The starting design is a 116-residue nanobody (VHH) that sits against a largely helical patch of large ribosomal subunit protein uL22 from Desulfatibacillum aliphaticivorans. All structures and binding outcomes described here are computed predictions, not measurements.

Target: MQVKATAKYMRVSPQKVRKVADAVKGKPVEAGLNVLQFMPQKSAAMIAKVIRSAVANAEVGGVDVDDLVIKGVIADQGPTLKRFRARAQGRGARILKRTSHITVVLEQ

Starting design: QLQLVESGGGLVQAGGSLRLSCTASGSTVAMGWFRQGPGKEREFVAVIVVSDGSTYYVDSVKGRFTISRDNAKNTLYLQMNSLKSEDTAVYYCAALYVDDPDRKYWGKGTRVTVSS

Backbone model:
Amino acid sequence: MQVKATAKYMRVSPQKVRKVADAVKGKPVEAGLNVLQFMPQKSAAMIAKVIRSAVANAEVGGVDVDDLVIKGVIADQGPTLKRFRARAQGRGARILKRTSHITVVLEQ
Amino acid sequence: QLQLVESGGGLVQAGGSLRLSCTASGSTVAMGWFRQGPGKEREFVAVIVVSDGSTYYVDSVKGRFTISRDNAKNTLYLQMNSLKSEDTAVYYCAALYVDDPDRKYWGKGTRVTVSS
């Protein structure tokens, strides 16, 4: 039985998400969250929040959190955001910011 | 008061080995190592989770460093083999305590210098 949660439009690249995802794949939820708390990357905190959302979804469905393992963390490429630097510093420059949709899959 | 006391740092030649120790004053849920090299930001090295022994390492130390823990002594170890000059840093112990698991506590650090 699988339970999922997805966070869309996260201001982090899919590559950065996938690097952190390797740290938690296959771990019990508690262990994975503890590993992520040691990691300094912004994506680690983002993934931890999505894991907690997936746990909440599982609890609504009556699943004991102690039985859950992190099957995977999936990063899909989201829209690339186009941002302009402030014009008071000369001509505006277009800045491209990649986003990700982060899906956590928990399995009983 | 919750305390982390590191030891084991020193001067070693490239290719050599050192073993770092860190003793925690209370029960922990996870312990790990960070390091800060000259002119660099503090970086993650490795973590071990107490409940199931899960570990994770930064890529630059995989295969060379081993994190472990002695439950009876409440002591964390870092076995560092095949040391390189880029491993030169102050190494910090960090822990999440059972009583305050959302806060990372830090030791004072132990210096490791790898000469070429």
């Amino acid at each position: 039985m699988q339970v999922k949660a997805t966070a869309k439009y996260m201001r982090v690249s899919p590559q950065k998400v996938r690097k952190v995802a390797d740290a938690v794949k296959g771990k019990p939820v508690e262990a994975g969250l503890n590993v992520l708390q040691f990691m300094p990357q912004k994506s680690a905190a983002m993934i931890a929040k999505v894991i907690r959302s997936a746990v909440a979804n599982a609890e609504v469905g009556g699943v004991d959190v102690d039985d859950l393992v992190i099957k995977g963390v999936i990063a899909d490429q989201g829209p690339t955001l186009k941002r302009f630097r402030a014009r008071a510093q000369g001509r505006g420059a277009r800045i491209l910011k990649r986003t990700s949709h982060i899906t956590v899959v928990l399995e009983q | 008061q919750l305390q982390l006391v590191e030891s084991g740092g020193g001067l070693v030649q490239a290719g050599g080995s050192l073993r770092l120790s860190c003793t925690a004053s209370g029960s922990t849920v996870a312990m790990g190592w960070f390091r800060q090299g000259p002119g660099k930001e503090r970086e993650f090295v490795a973590v071990i989770v107490v409940s199931d022994g899960s570990t994770y390492y930064v890529d630059s130390v995989k295969g060379r460093f081993t994190i472990s823990r002695d439950n009876a002594k409440n002591t964390l170890y870092l076995q560092m083999n095949s040391l390189k000059s880029e491993d030169t840093a102050v190494y910090y112990c960090a822990a999440l305590y059972v009583d305050d698991p959302d806060r990372k506590y830090w030791g004072k650090g132990t210096r490791v210098t790898v000469s070429s």

Numbering is sequential along each chain and follows no antibody scheme. Binder Ala30, Phe34, Phe44, Val47, Leu96 and Lys104 surround target Phe38, while binder Val49, Ser54 and Tyr56 cover the adjoining surface. Binder Asp102 and Lys104 hydrogen-bond to target Gln37. Each variant mutates the incumbent, the best binder design so far.

## V49A + Y56I

Binder Val49 rests on target Ala31, and Tyr56 on target Ala23, Val35 and Met39. The pair is predicted to enhance binding and becomes the incumbent.

Both positions keep their partners, and Ile56 adds target Lys27. Binder Val29 and Asp52 reach target Asn34 and Pro28, respectively, although binder Asp102 loses its hydrogen bond. Smaller side chains may let the surfaces settle closer.

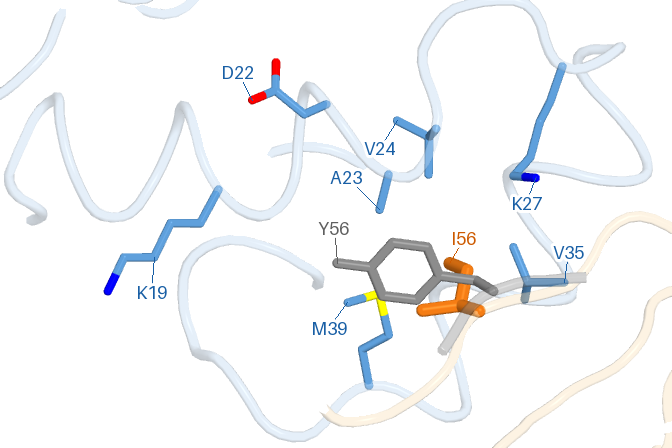
Y56I, with the old side chain gray, the new one orange, and target residues including Ala23, Lys27, Val35 and Met39 blue. Throughout, dashed lines are the polar contacts of just the one model drawn; a bond that most other predictions lack is treated as absent in the text.

## A30G + L96Y

Binder Ala30 touches target Phe38, and Leu96 touches target Asn34, Gln37 and Phe38. With these mutations, the modelled binder holds the target far less firmly, and the incumbent stays.

Gly30 scarcely reaches target Phe38, Tyr96 loses target Asn34, and binder Lys104 loses its hydrogen bond. Removing a methyl group, adding a bulky ring, or both may disturb the local packing.

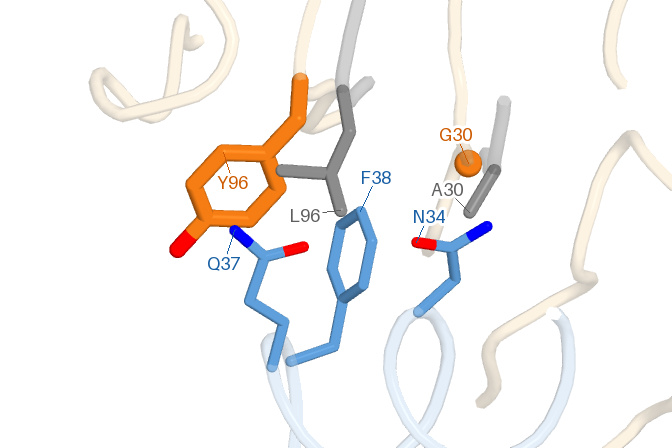
L96Y and A30G beside target Asn34, Gln37 and Phe38.

## G32K + K104T

Binder Gly32 grazes target Phe38, while Lys104 lies against that ring and hydrogen-bonds to the backbone of target Gln37. The prediction suggests much poorer binding, so neither mutation is kept.

The variant has no reliable placement, leaving its contacts unknown. Lysine may crowd the space that glycine leaves open, and threonine may be too short to replace binder Lys104.

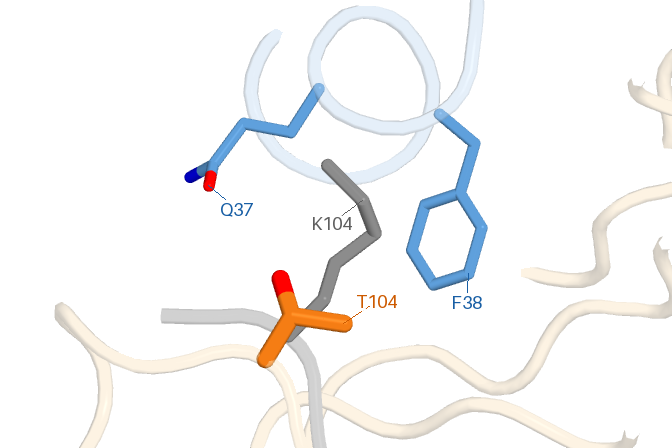
K104T near target Gln37 and Phe38, with the variant laid onto the incumbent's pose.

## S54Q + I56V

Binder Ser54 contacts target Lys27, and Ile56 spans target Ala23, Lys27, Val35 and Met39. The computed verdict is a large loss, and the incumbent stands.

Gln54 gains a hydrogen bond to target Lys27, but Val56 loses target Lys27 and Met39, and binder Asp52 leaves target Pro28. New polar bonding apparently fails to repay the lost packing.

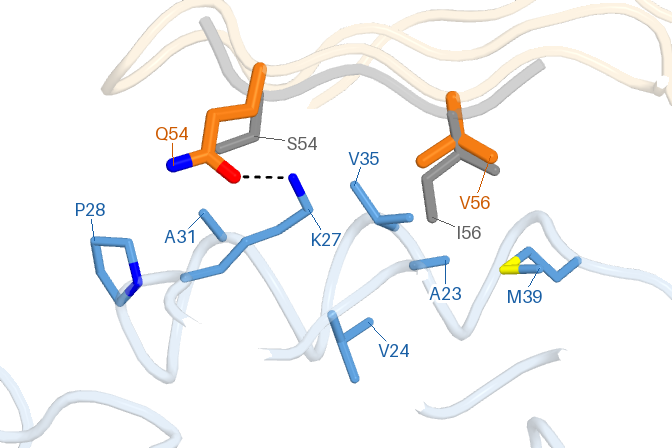
I56V and S54Q among target Ala23, Lys27, Pro28, Val35 and Met39.

## V29Y + D102L

Binder Val29 lies against target Asn34, while Asp102 only brushes target Gln37. This variant's predicted affinity increases, making it the incumbent.

Tyr29 keeps target Asn34 and hydrogen-bonds to target Gln37, whereas Leu102 remains marginal. Binder Phe34, Phe44 and Ala94 gain target Pro40, Met39 and Phe38, respectively, though some contacts lapse, including binder Lys104's bond to target Gln37. Tyrosine's reach and hydroxyl plausibly suit the target's amide side chains, but its effect is not separated from that of D102L.

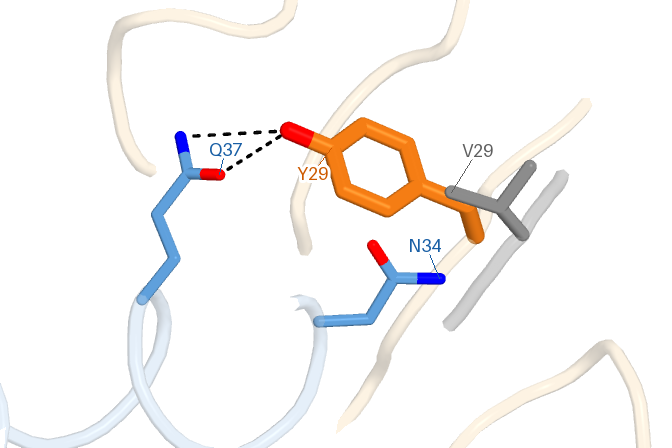
V29Y beside target Asn34 and Gln37.

## I56Q + A95G

Binder Ile56 covers target Ala23, Lys27, Val35 and Met39, and Ala95 hardly meets target Phe38. The mutations strongly destabilize the modelled complex and are dropped.

Gln56 retains only target Ala23 and Met39, Gly95 stays marginal, and binder Tyr29 loses its contacts. A polar amide probably suits this mostly nonpolar patch poorly, and glycine may loosen the binder's backbone.

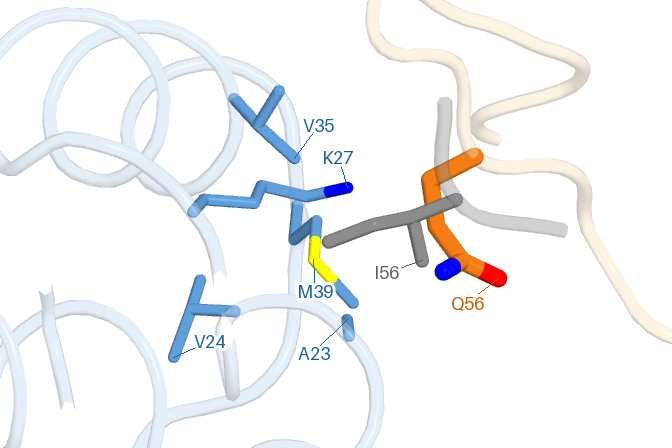
I56Q facing target Ala23, Lys27, Val35 and Met39.

## V47W + K104M

Binder Val47 contacts target Val35 and Phe38, while Lys104 touches target Phe38 and now hydrogen-bonds to its backbone. The pair is predicted to reduce binding sharply, leaving the incumbent in place.

No dependable binding arrangement emerges. Tryptophan is probably too large for valine's space, and methionine cannot donate lysine's side-chain hydrogen bond.

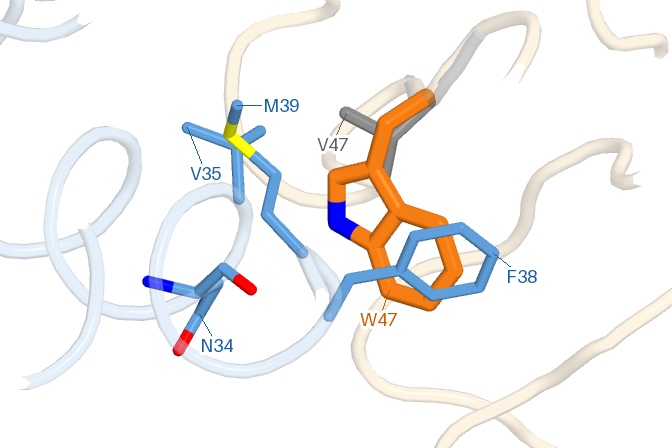
V47W near target Val35, Phe38 and Met39, with the variant overlaid on the incumbent's pose.

## D52V + A94L

Binder Asp52 rests against target Pro28, and Ala94 against target Phe38. With both mutations, the binder is expected to hold the target much less firmly, and neither is retained.

Its position is too uncertain to assign contacts. Leucine may intrude on the space for target Phe38, although losing the aspartate could also matter.

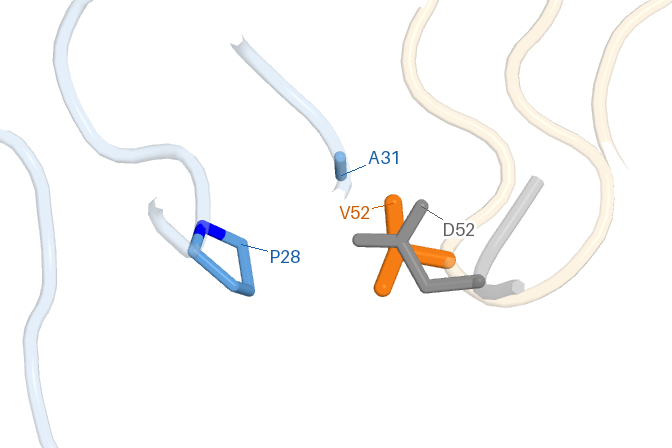
D52V beside target Pro28 and Ala31.

## Y29V + I56Y

These mutations restore starting residues where binder Tyr29 engages target Asn34 and Gln37, and Ile56 covers target Ala23, Lys27, Val35 and Met39. Modelling suggests poorer binding, so the incumbent remains.

Val29 keeps target Asn34 but lacks the hydrogen bond, and Tyr56 misses target Lys27 and Val35. A flat ring may follow this surface less closely than branched isoleucine, though either reversion could contribute.

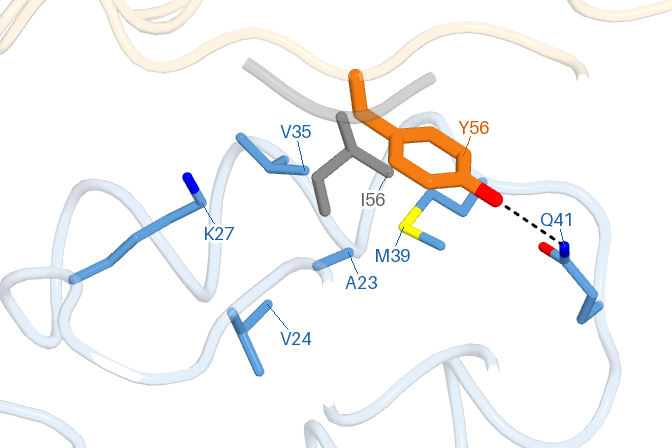
I56Y among target Ala23, Lys27, Val35, Met39 and Gln41.

## Y29V + A49V

Binder Tyr29 contacts target Asn34 and Gln37, and Ala49 meets target Ala31. The predicted verdict is a large loss, and the variant is set aside.

Val29 only skims target Asn34. Val49 still touches target Ala31, but binder Phe44 loses target Phe38 and Met39. Extra bulk at binder position 49 may wedge the surfaces apart, which would fit a larger loss than in the preceding variant, also carrying Y29V.

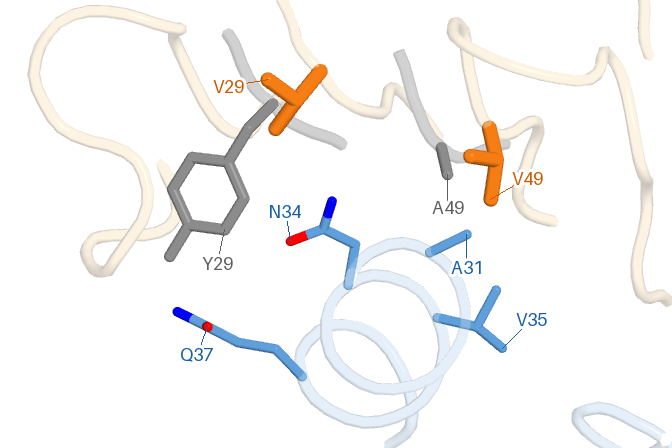
A49V and Y29V with target Ala31, Asn34, Val35 and Gln37.

## V47L + L96W

Binder Val47 touches target Val35 and Phe38, and Leu96 touches target Gln37 and Phe38. The variant's computed affinity decreases greatly, and the incumbent is kept.

The binder cannot be placed with confidence. Both mutations enlarge side chains around target Phe38, so overcrowding is a plausible cause.

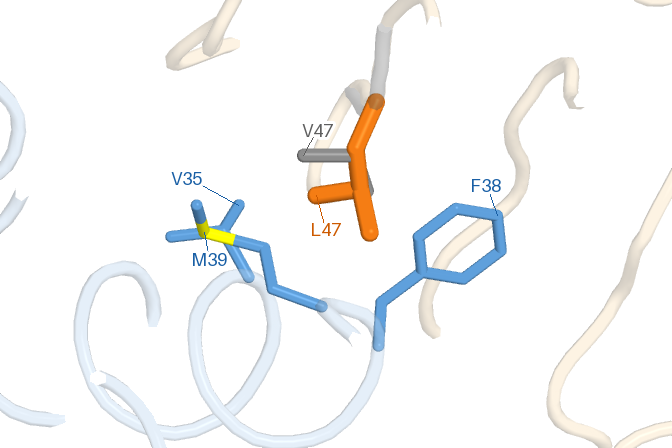
V47L near target Val35, Phe38 and Met39, with the variant superimposed on the incumbent's pose.

## Y29L + L96I

Binder Tyr29 engages target Asn34 and Gln37, while Leu96 lies along target Gln37 and Phe38. The pair is predicted to destabilize the complex and is not adopted.

Ile96 keeps the same partners, but Leu29 hardly reaches target Asn34 and makes no hydrogen bond. This points toward the lost tyrosine, without excluding a cost from isoleucine's different branching.

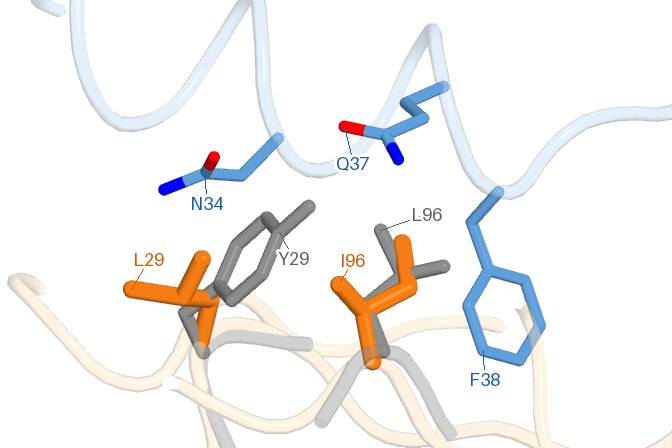
L96I and Y29L beside target Asn34, Gln37 and Phe38.

## V47L + L102G

Binder Val47 sits against target Val35 and Phe38, whereas Leu102 only grazes target Gln37. The predicted effect is greatly reduced binding, so the incumbent carries on.

No trustworthy arrangement is found. Every enlargement of binder Val47 so far shares this result despite different accompanying mutations, suggesting a tight size limit. Glycine could also make its loop too flexible.

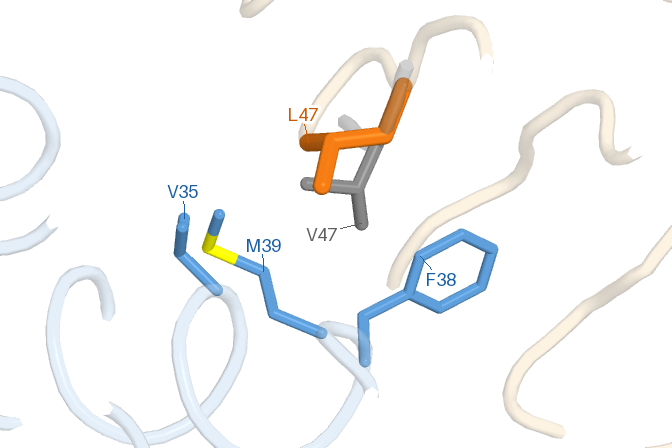
V47L with target Val35, Phe38 and Met39.

## M31E + D99S

Binder Met31 makes only glancing contact with target Phe38, and binder Asp99 has no consistent target partner. With these mutations, the modelled binder holds the target more firmly and becomes the incumbent.

Glu31 and Ser99 remain just as peripheral. Binder Ala30 shifts from target Asn34 back to Phe38, while binder Tyr29 and Pro101 lose hydrogen bonds to target Gln37. These contacts do not explain the gain.

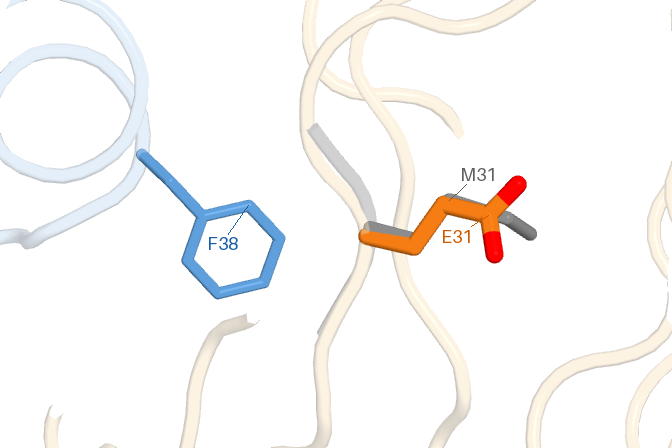
M31E near target Phe38.

## D52Y + I56L

Binder Asp52 now only brushes target Pro28 and Ala31, while Ile56 still spans target Ala23, Lys27, Val35 and Met39. The calculation suggests far poorer binding, and both mutations are discarded.

The complex is too uncertain to show new contacts. Tyrosine may be too bulky here, or leucine's shape may fit the patch less well than isoleucine's.

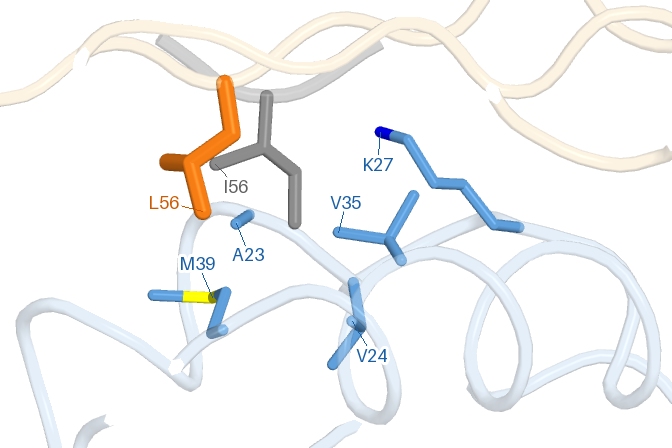
I56L facing target Ala23, Lys27, Val35 and Met39.

## Y29V + S99R

Binder Tyr29 now touches only target Asn34, and binder Ser99 has no persistent target contact. The computed verdict is roughly neutral, and the incumbent is retained.

Val29 keeps target Asn34, Arg99 finds no steady partner, and the backbone of binder Leu102 gains a hydrogen bond to target Gln37. Tyrosine may matter less once its own hydrogen bond is gone, although compensation by S99R is possible.

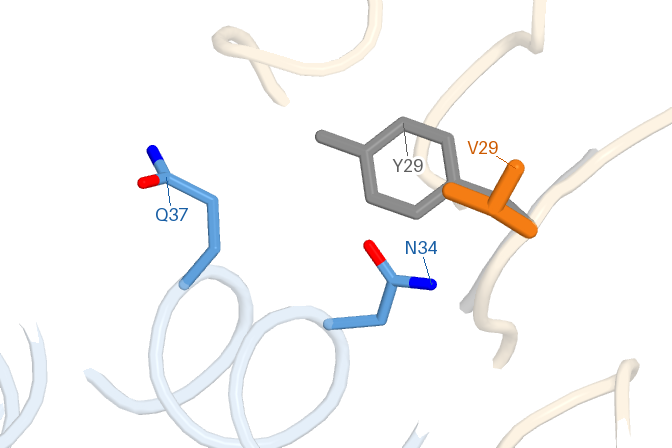
Y29V beside target Asn34 and Gln37.

## Final design and target preferences

The best design carries V29Y + M31E + V49A + Y56I + D99S + D102L. It is predicted to bind far better than the starting design, with a confidently modelled interface.

Final design: QLQLVESGGGLVQAGGSLRLSCTASGSTYAEGWFRQGPGKEREFVAVIAVSDGSTIYVDSVKGRFTISRDNAKNTLYLQMNSLKSEDTAVYYCAALYVSDPLRKYWGKGTRVTVSS

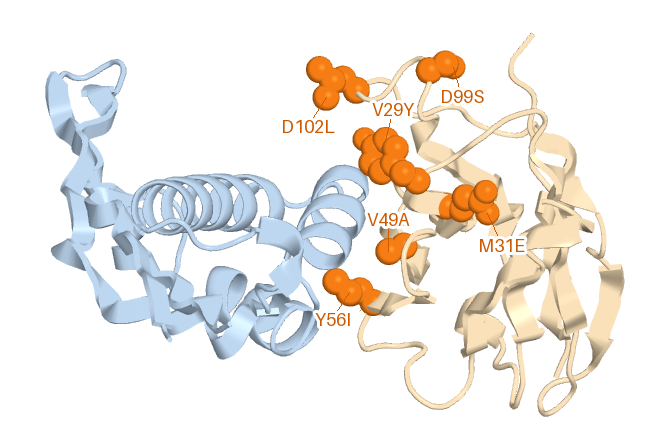
The whole final complex, with the target pale blue, the binder pale orange and side chains that differ from the start as orange spheres.

The predictions favor a snug, largely hydrophobic pocket for target Phe38, formed by binder Ala30, Phe34, Phe44, Val47, Ala94 and Leu96. The binder's two aromatic rings also reach target Pro40, and binder Lys104 supplies a long side chain that both touches target Phe38 and hydrogen-bonds to its backbone.

Beside this pocket, they favor isoleucine at binder position 56 across target Ala23, Lys27, Val35 and Met39, and a small alanine at position 49 opposite target Ala31. Binder Ser54 and the backbone of binder Thr55 also engage target Lys27. Tyrosine suits binder position 29 against target Asn34, though valine with S99R does about as well in the final background.

The predictions argue against enlarging binder positions 32, 47, 49, 94 or 96, replacing binder Ile56 or Lys104, or trading packing for an extra hydrogen bond. Because every variant pairs two mutations, these preferences for individual positions remain inferences.